# Fitting a helical minibinder to FolD

How can a small protein complement a surface that mixes hydrocarbon side chains, exposed backbone groups and positive charges? Covering a nonpolar patch releases water, but covering a polar group is costly unless it finds a new partner. This site on the bacterial bifunctional protein FolD poses that problem to a 63-residue minibinder. All structures and binding outcomes here are computed predictions, with no measurements behind them.

Target sequence: MAAKIISGINIAKQIKQNIAQKIAQYIVNGYRRPGLAVILVGADPASQVYVNSKRKSCAEIGIESKYYDLPATITEVELLSIIQRLNSDEMIDGILVQLPLPEHINPIHITEAISSDKDVDGFHPYNVGRLCQKIPTLRSCTSYGVMKLLESTHIDLSGLHAVIVGASNIVGRPMAMELLLAGCTVTITHSRTKNLVDHLSSADIVIVGIGHPNFVKGEWLKQGAIVIDVGINRDTYSKKLVGDVDFLTAEAKASFITPVPGGVGPMTVAMLMQNTLQAYEHHLQAV

Starting binder: RFFDLDEEELEKLVKQFLKAEKKFKKTGDEDIYDYKSTQFYEVLDDDEEFIEFFEEMLDKLDK

Predicted complex (target, then binder):
């Protein structure tokens, strides 16, 4: 029996609509719009695609976005000064620094300089640490988006075995903390893992983000597993974009599966908007 | 044609994807690939026609 498809496109659309309704209500009640500052350093024309996507989403939802298009020659000190000004700006609720940065700028210094209450990407060590300590604030966008996809299945996650294939700071590590918070038993696997198939065969939930097309096979999976594919890859044989999971074989085993494209990806922008709203609401309460 | 960008600008996006893929294959650094993958997700999952264009351009440029 084929798995049910988890549509990230549809879920992200609902989340963005709910955010827009909340913002519209704040505006009717006389409050300011939430503000999102987006910093680009040395951006080439290809980066316009990402900027336009975020700008479109902000406009649709009612978030005031401000773009800082900075030359590649900017020094780290100058960038930090801009960030400190934005940290103090009462009209700015979220600050996003679009990567990559020029090699002379240390991205760790930049991430840590962003005020944790404006860290809408959710990568500041303070926010990740709070998630680890069961008192989350702003959450990493991709892993938070995956939790929303899992919620859409209406399956009680508490006590389930979750296996994460990939241990990146962007996905795998915060994903482990999110699943632990939800009451899962979590196994984190990576390129040095021995006996990966044994870990996968017992998993109720499988999250894959490693950048290897069609790597996880359906025959490795437990019958009825929930499968979340974070990857996007070029399949040189079919010339199609595919995930890290072999969708056809996994679909035959899973109860729920995300497609690639149309699964995890749409959630990333939706969660950025959700974090911006959350930061905005926090800032309104502090006034 | 897409995002108010001409074909030359869209080719640069596809080349950026290929460059990130090469860097990941060379280094094996999951953070590098995951970051680049999530950026491409922001635009690749929004428009089925764009996805088809992207796939066609990848095929063209991978020669």
């Amino acid at each position: 029996m084929a798995a049910k498809i988890i549509s990230g496109i549809n879920i992200a659309k609902q989340i963005k609509q709910n955010i827009a309704q909340k913002i519209a209500q704040y505006i009717v009640n006389g409050y300011r719009r939430p503000g999102l500052a987006v910093i680009l350093v040395g951006a080439d024309p290809a980066s316009q695609v990402y900027v336009n996507s975020k700008r479109k989403s902000c406009a649709e939802i009612g978030i005031e976005s401000k773009y800082y298009d900075l030359p590649a020659t900017i020094t780290e000190v100058e960038l930090l000064s801009i960030i400190q000004r934005l940290n103090s700006d009462e009209m700015i609720d979220g600050i996003l620094v679009q990567l990559p940065l020029p090699e002379h700028i240390n991205p760790i210094h930049i991430t840590e300089a962003i005020s944790s209450d404006k860290d809408v990407d959710g990568f500041h060590p303070y926010n990740v640490g709070r998630l680890c300590q069961k008192i989350p604030t702003l959450r990493s966008c991709t892993s938070y988006g995956v939790m929303k996809l899992l919620e859409s299945t209406h399956i009680d996650l508490s006590g389930l075995h979750a296996v994460i294939v990939g241990a990146s700071n962007i996905v795998g590590r915060p994903m482990a903390m999110e699943l632990l918070l939800a009451g899962c038993t979590v196994t984190i696997t990576h390129s040095r893992t021995k006996n990966l198939v044994d870990h996968l065969s017992s998993a109720d939930i499988v999250i894959v983000g490693i950048g290897h097309p069609n790597f996880v096979k359906g025959e490795w999976l437990k019958q009825g597993a929930i499968v979340i594919d974070v990857g996007i890859n070029r399949d040189t044989y079919s010339k199609k974009l595919v995930g890290d999971v072999d969708f056809l074989t996994a679909e035959a085993k899973a109860s729920f599966i995300t497609p690639v494209p149309g699964g995890v990806g749409p959630m990333t922008v939706a969660m950025l908007m959700q974090n911006t709203l959350q930061a905005y609401e926090h800032h309104l309460q502090a006034v | 044609r897409f995002f108010d960008l001409d074909e030359e600008e869209l080719e640069k996006l596809v080349k950026q994807f290929l460059k990130a893929e090469k860097k990941f294959k060379k280094t094996g650094d999951e953070d590098i690939y995951d970051y680049k993958s999530t950026q491409f997700y922001e635009v690749l999952d929004d428009d089925e026609e764009f996805i088809e264009f992207f796939e066609e351009m990848l095929d063209k440029l991978d020669k």

Each mutant is made from the running best, initially the starting binder, and compared with it. Replacements are always in the binder.

## Nonpolar contacts along the helices

What comes of leucine in place of Ile51, in helix 3?

Result: Predicted affinity stays about level, and the replacement is not kept. Isoleucine rests against the target's Pro261, while leucine touches both that proline and Leu241. The two isomers appear to serve equally well here.

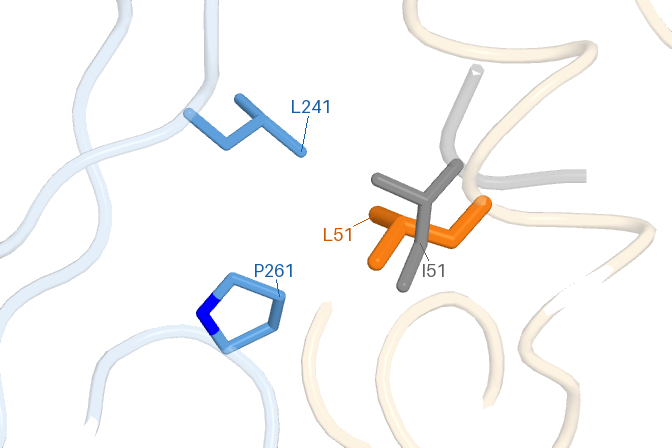
Leucine in place of Ile51 beside target Leu241 and Pro261, with the old side chain gray, the new one orange and target residues blue. Dashes in these pictures mark polar contacts in a single prediction; the description keeps to bonds found in a majority of the models.

How does the binder fare with leucine in place of Phe40, in helix 2?

Result: The modelled interface is about as good as before, so the starting binder remains the running best. The ring lies against target Tyr50, whereas leucine meets target Ile232. One nonpolar contact may simply compensate for the other.

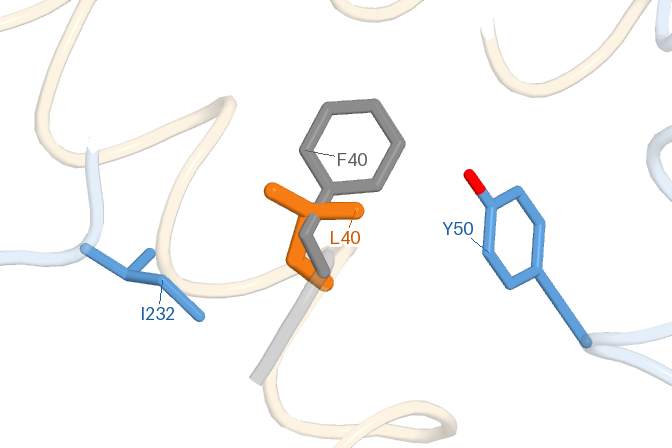
Leucine in place of Phe40, with target Tyr50 and Ile232.

What does isoleucine in place of Leu13 do in helix 1?

Result: It is predicted to strengthen binding, and this mutant becomes the running best. Leucine covers target Val49 and Tyr50, and isoleucine adds Ala46. Branching closer to the backbone may fit this helical patch better. Nearby, binder Glu9 and Lys12 gain contacts with target Val49 and Pro45, respectively.

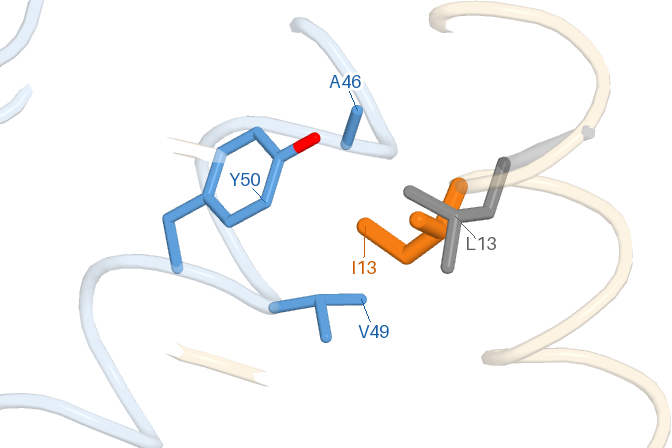
Isoleucine in place of Leu13, with target Ala46, Val49 and Tyr50.

## Polar groups in and around helix 2

What happens with arginine in place of Glu21 in helix 1, together with glutamate in place of Tyr33 in helix 2?

Result: The modelled interface deteriorates sharply, and both replacements are dropped. In the running best, Glu21 hydrogen-bonds to the backbone of target Arg234. Tyr33 lies against target Ile210 and Gly211 and bonds to Asn233, Asp244 and the Ile232 backbone. The mutant cannot be placed reliably on the target. Its altered charges may be responsible, but neither replacement can be singled out.

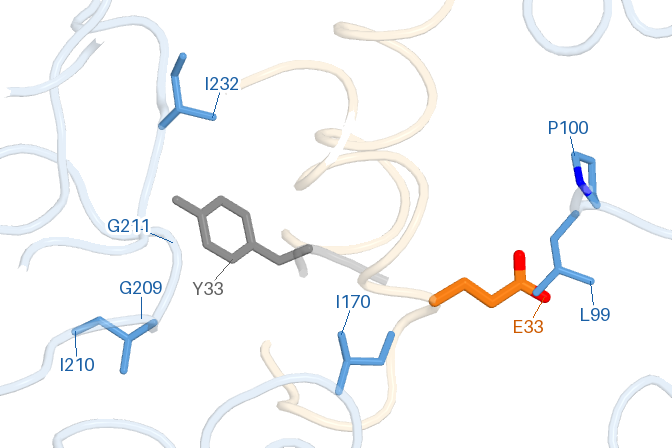
Glutamate in place of Tyr33, laid onto the earlier design's pose, with target residues including Ile210, Gly211 and Ile232.

What is the effect of methionine in place of Glu42, in helix 2?

Result: Predicted affinity falls steeply, so glutamate stays. Glu42 forms a salt bridge with target Lys54 and touches Val269. Neutral methionine cannot supply that charge pairing, which is a plausible cause, although the mutant's position is too uncertain to reveal its contacts.

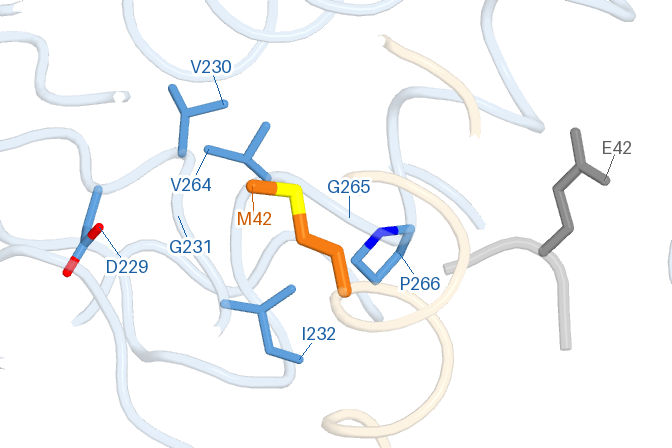
Methionine in place of Glu42, laid onto the earlier design's pose, with target residues including Val230, Ile232 and Gly265.

How about asparagine in place of Asp4 in the opening loop, along with valine in place of Phe24 in helix 1?

Result: Predicted binding hardly changes, and neither is carried forward. Asp4's salt bridge to target Lys56 gives way to a backbone hydrogen bond. Phe24 touches target Gly211, while the shorter valine finds no lasting partner. These contacts seem dispensable, though gains elsewhere, such as binder Glu30 meeting target Gly166, could mask a cost.

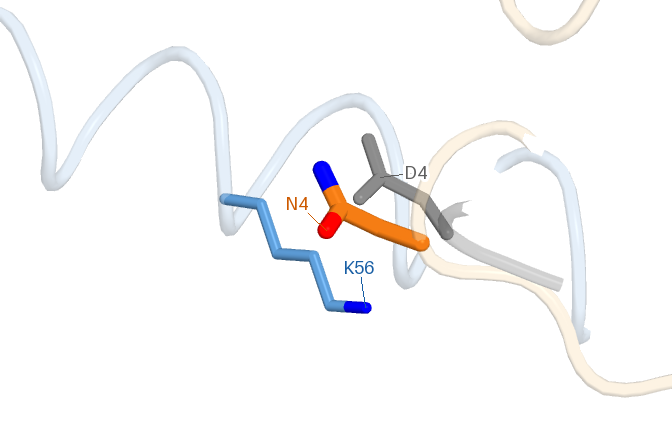
Asparagine in place of Asp4, with target Lys56.

What follows from glutamate in place of Gln39, in helix 2?

Result: This replacement is predicted to weaken binding and is set aside. Both side chains lean on target Tyr50 and hydrogen-bond to Gln98, but glutamate loses the bond to target Lys54 despite their opposite charges. The likely cost is taking a carboxylate partly out of water without gaining a salt bridge.

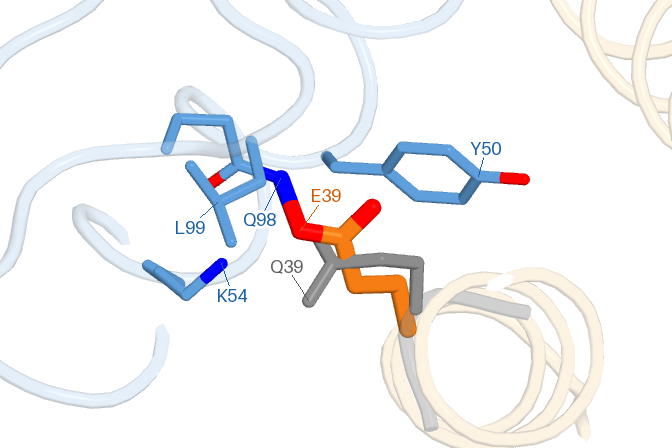
Glutamate in place of Gln39, with target Tyr50, Lys54, Gln98 and Leu99.

How does the interface respond to arginine in place of Tyr35, also in helix 2?

Result: The modelled interface improves, giving a new running best. Arginine keeps tyrosine's contacts with target Leu99 and Ile170, presumably through its hydrocarbon stem, but lacks its hydrogen bonds to Gln98 and the Leu99 backbone. Binder Gln39 takes over that backbone bond, releasing target Lys54 and Gln98. The rearrangement may help, though the contacts alone do not explain the gain.

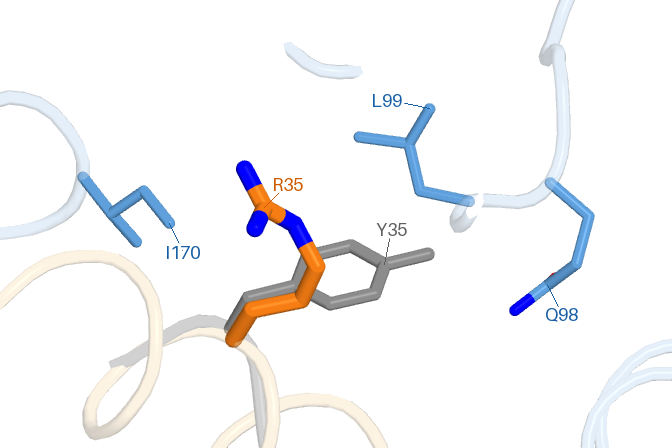
Arginine in place of Tyr35, with target Gln98, Leu99 and Ile170.

What do alanine in place of Tyr33 and valine in place of Phe40 do together in helix 2?

Result: Predicted affinity rises, and both join the running best. Alanine gives up tyrosine's hydrogen bonds to target Ile232 and Asn233 and only grazes Ile210 and Gly211. Phe40, by now resting on target Ile232 and Leu241, becomes a valine that just brushes Tyr50 and Ile232. Meanwhile, binder Phe24, Glu30 and Asp34 gain contacts with target His212, Gly166 and Ser168, respectively. Less bulk may let the binder settle against these loops, but the credit cannot be assigned to either replacement alone.

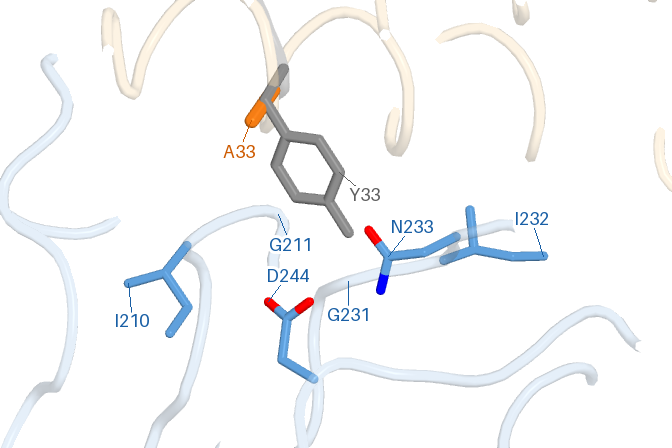
Alanine in place of Tyr33, with target residues including Ile210, Gly211, Ile232 and Asn233.

On this background, what comes of methionine in place of Glu42?

Result: Predicted affinity falls, less severely than before, and Glu42 is retained. Methionine preserves the backbone hydrogen bond to target Ser53 and touches Lys54 and Val269, but the salt bridge is gone. Filling the space evidently does not make up for the missing charge.

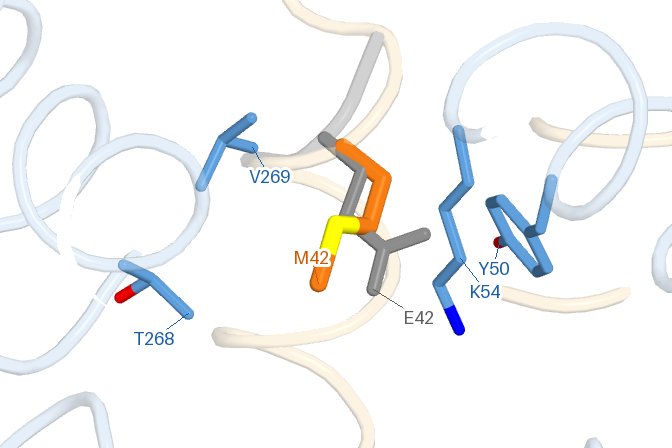
Methionine in place of Glu42, with target Tyr50, Lys54, Thr268 and Val269.

## The flanking helices and the central contacts

What does glutamine in place of Asp59 do in helix 3?

Result: The modelled interface holds roughly steady, and the running best is unchanged. Aspartate's salt bridge with target Arg234 is exchanged for a contact with Lys239. Binder Asp62 also pairs with that arginine, which may make the loss easy to absorb.

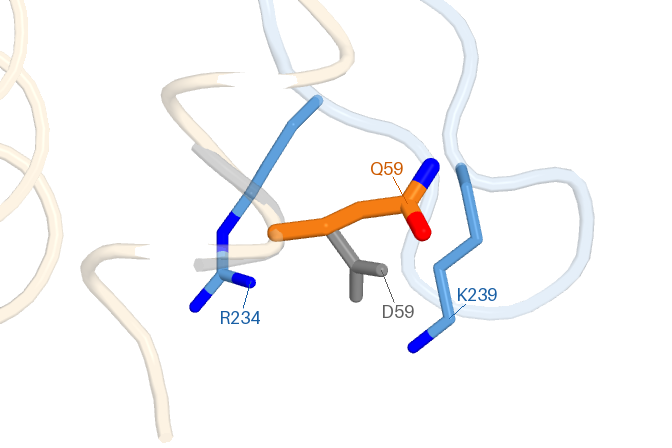
Glutamine in place of Asp59, with target Arg234 and Lys239.

How does the design fare with threonine in place of Ile13, in helix 1?

Result: Binding is predicted to weaken greatly, so isoleucine stays. Threonine has no stable hold on the target's Ala46, Val49 and Tyr50 patch. Binder Lys12 and Gln16 also lose contacts along that target helix, including a hydrogen bond to Tyr50. Threonine branches as isoleucine does, so its smaller size and polar hydroxyl are the probable faults.

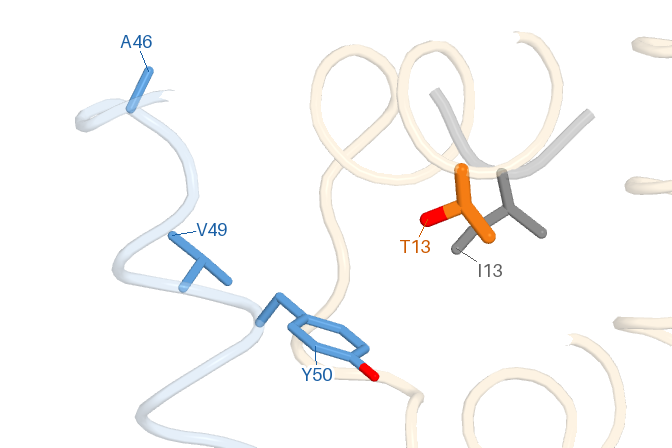
Threonine in place of Ile13, with target Ala46, Val49 and Tyr50.

What happens when helix 2 carries tyrosine in place of Thr38 and glycine in place of Gln39?

Result: There is a large fall in predicted affinity, and the pair is discarded. Thr38 touches target Thr142, whereas tyrosine reaches Thr268 and hydrogen-bonds to Asp121. Glycine loses Gln39's bond to the target's Leu99 backbone and nearly all contact with Tyr50. Crowding by the ring, glycine's lost contacts or its tendency to loosen helices could each contribute.

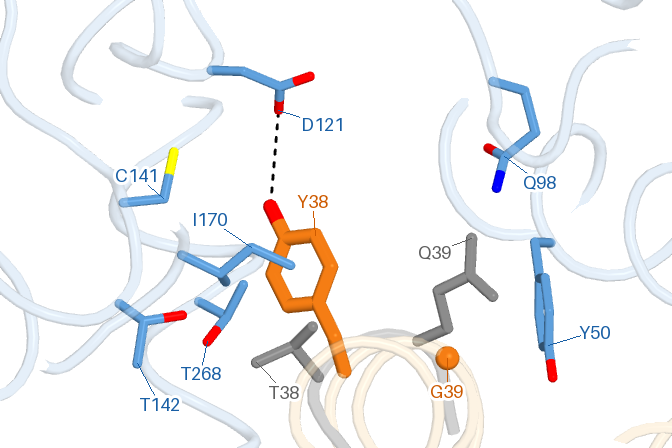
Tyrosine in place of Thr38 and glycine in place of Gln39, with target residues including Tyr50, Asp121, Thr142 and Thr268.

What about leucine in place of Glu30 combined with methionine in place of Glu42, at opposite ends of helix 2?

Result: The modelled interface deteriorates badly, and both glutamates remain. Leucine still touches target Gly166 and Ser168 and adds Ile210, but cannot make Glu30's hydrogen bonds to the Ala167 and Ser168 backbone. Methionine again forfeits the salt bridge to target Lys54. Since methionine alone does less harm on this background, the lost backbone bonds probably add a cost of their own.

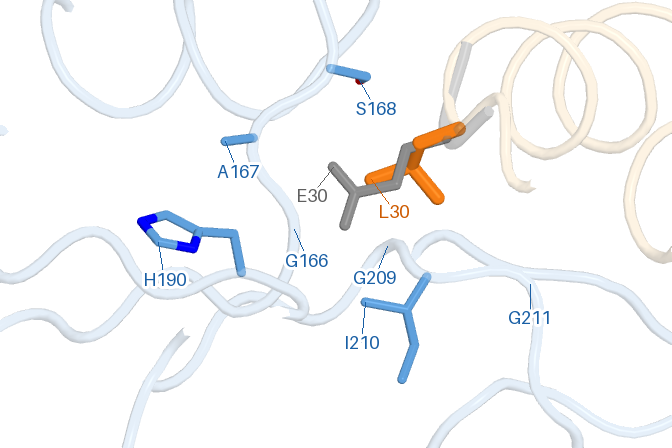
Leucine in place of Glu30, with target residues including Gly166, Ala167, Ser168 and Ile210.

What is the effect of lysine in place of Glu55, in helix 3?

Result: Predicted affinity falls sharply, and the mutant is not adopted. Glu55 forms a salt bridge with target Lys240 and a hydrogen bond to the Leu241 backbone. Lysine makes neither and lies against target Lys239 instead. A positive charge is probably unwelcome beside these two lysines.

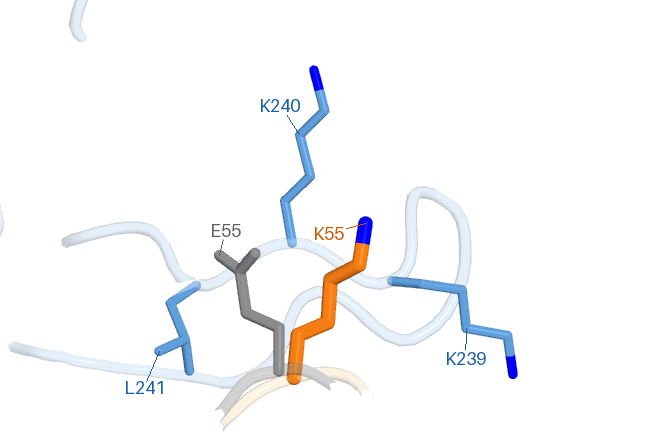
Lysine in place of Glu55, with target Lys239, Lys240 and Leu241.

What does isoleucine in place of Glu9 do in helix 1?

Result: It is predicted to weaken binding, so Glu9 is kept. Glutamate rests against target Val49, while isoleucine only skims Val49 and Pro45, and binder Ile13 loses touch with target Tyr50. Although more hydrophobic, the branched side chain may disturb how this helix sits.

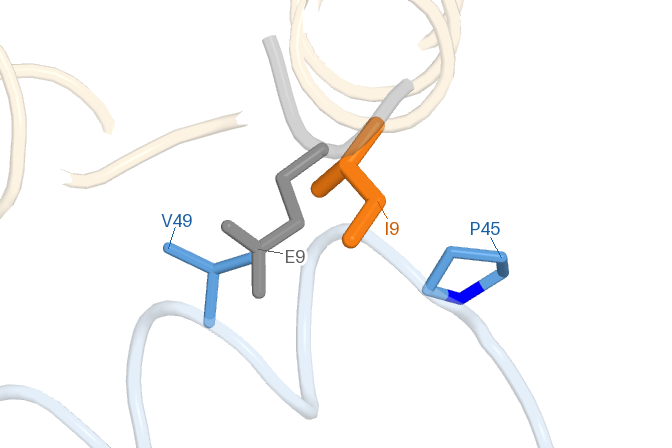
Isoleucine in place of Glu9, with target Pro45 and Val49.

## The interface as a whole

The overall best design carries isoleucine in place of Leu13, alanine in place of Tyr33, arginine in place of Tyr35 and valine in place of Phe40. Its interface is modelled with confidence, and its predicted binding is far better than that of the starting binder.

Final binder: RFFDLDEEELEKIVKQFLKAEKKFKKTGDEDIADRKSTQVYEVLDDDEEFIEFFEEMLDKLDK

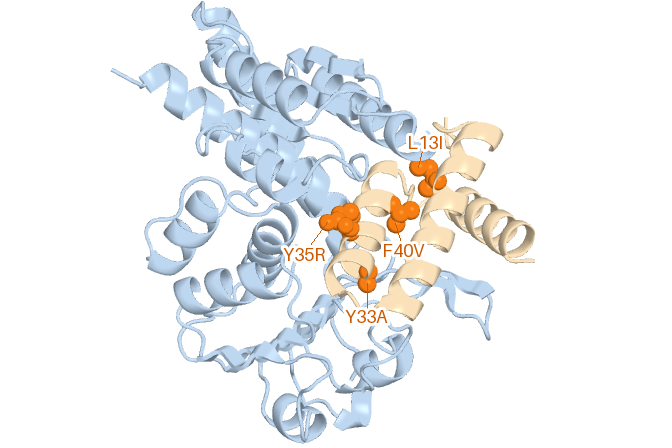
The whole final complex, with the target pale blue, the binder pale orange and side chains that differ from the start as orange spheres.

What does this target want from a binder? The predictions favor a nonpolar side chain at binder position 13, with isoleucine the best of those tried, against target Ala46, Val49 and Tyr50. They favor glutamates at 42 and 55, paired with target Lys54 and Lys240, and probably at 30, bonded to the target backbone at Ala167 and Ser168. Helix 2 does best with neutral glutamine at 39, arginine at 35, and the small alanine and valine together at 33 and 40.

Binder positions 4, 24, 51 and 59 tolerate the replacements tried. The predictions argue against a small polar residue at 13, a negative charge at 39, a positive charge at 55, and trading the glutamates at 9, 30 or 42 for hydrophobic side chains.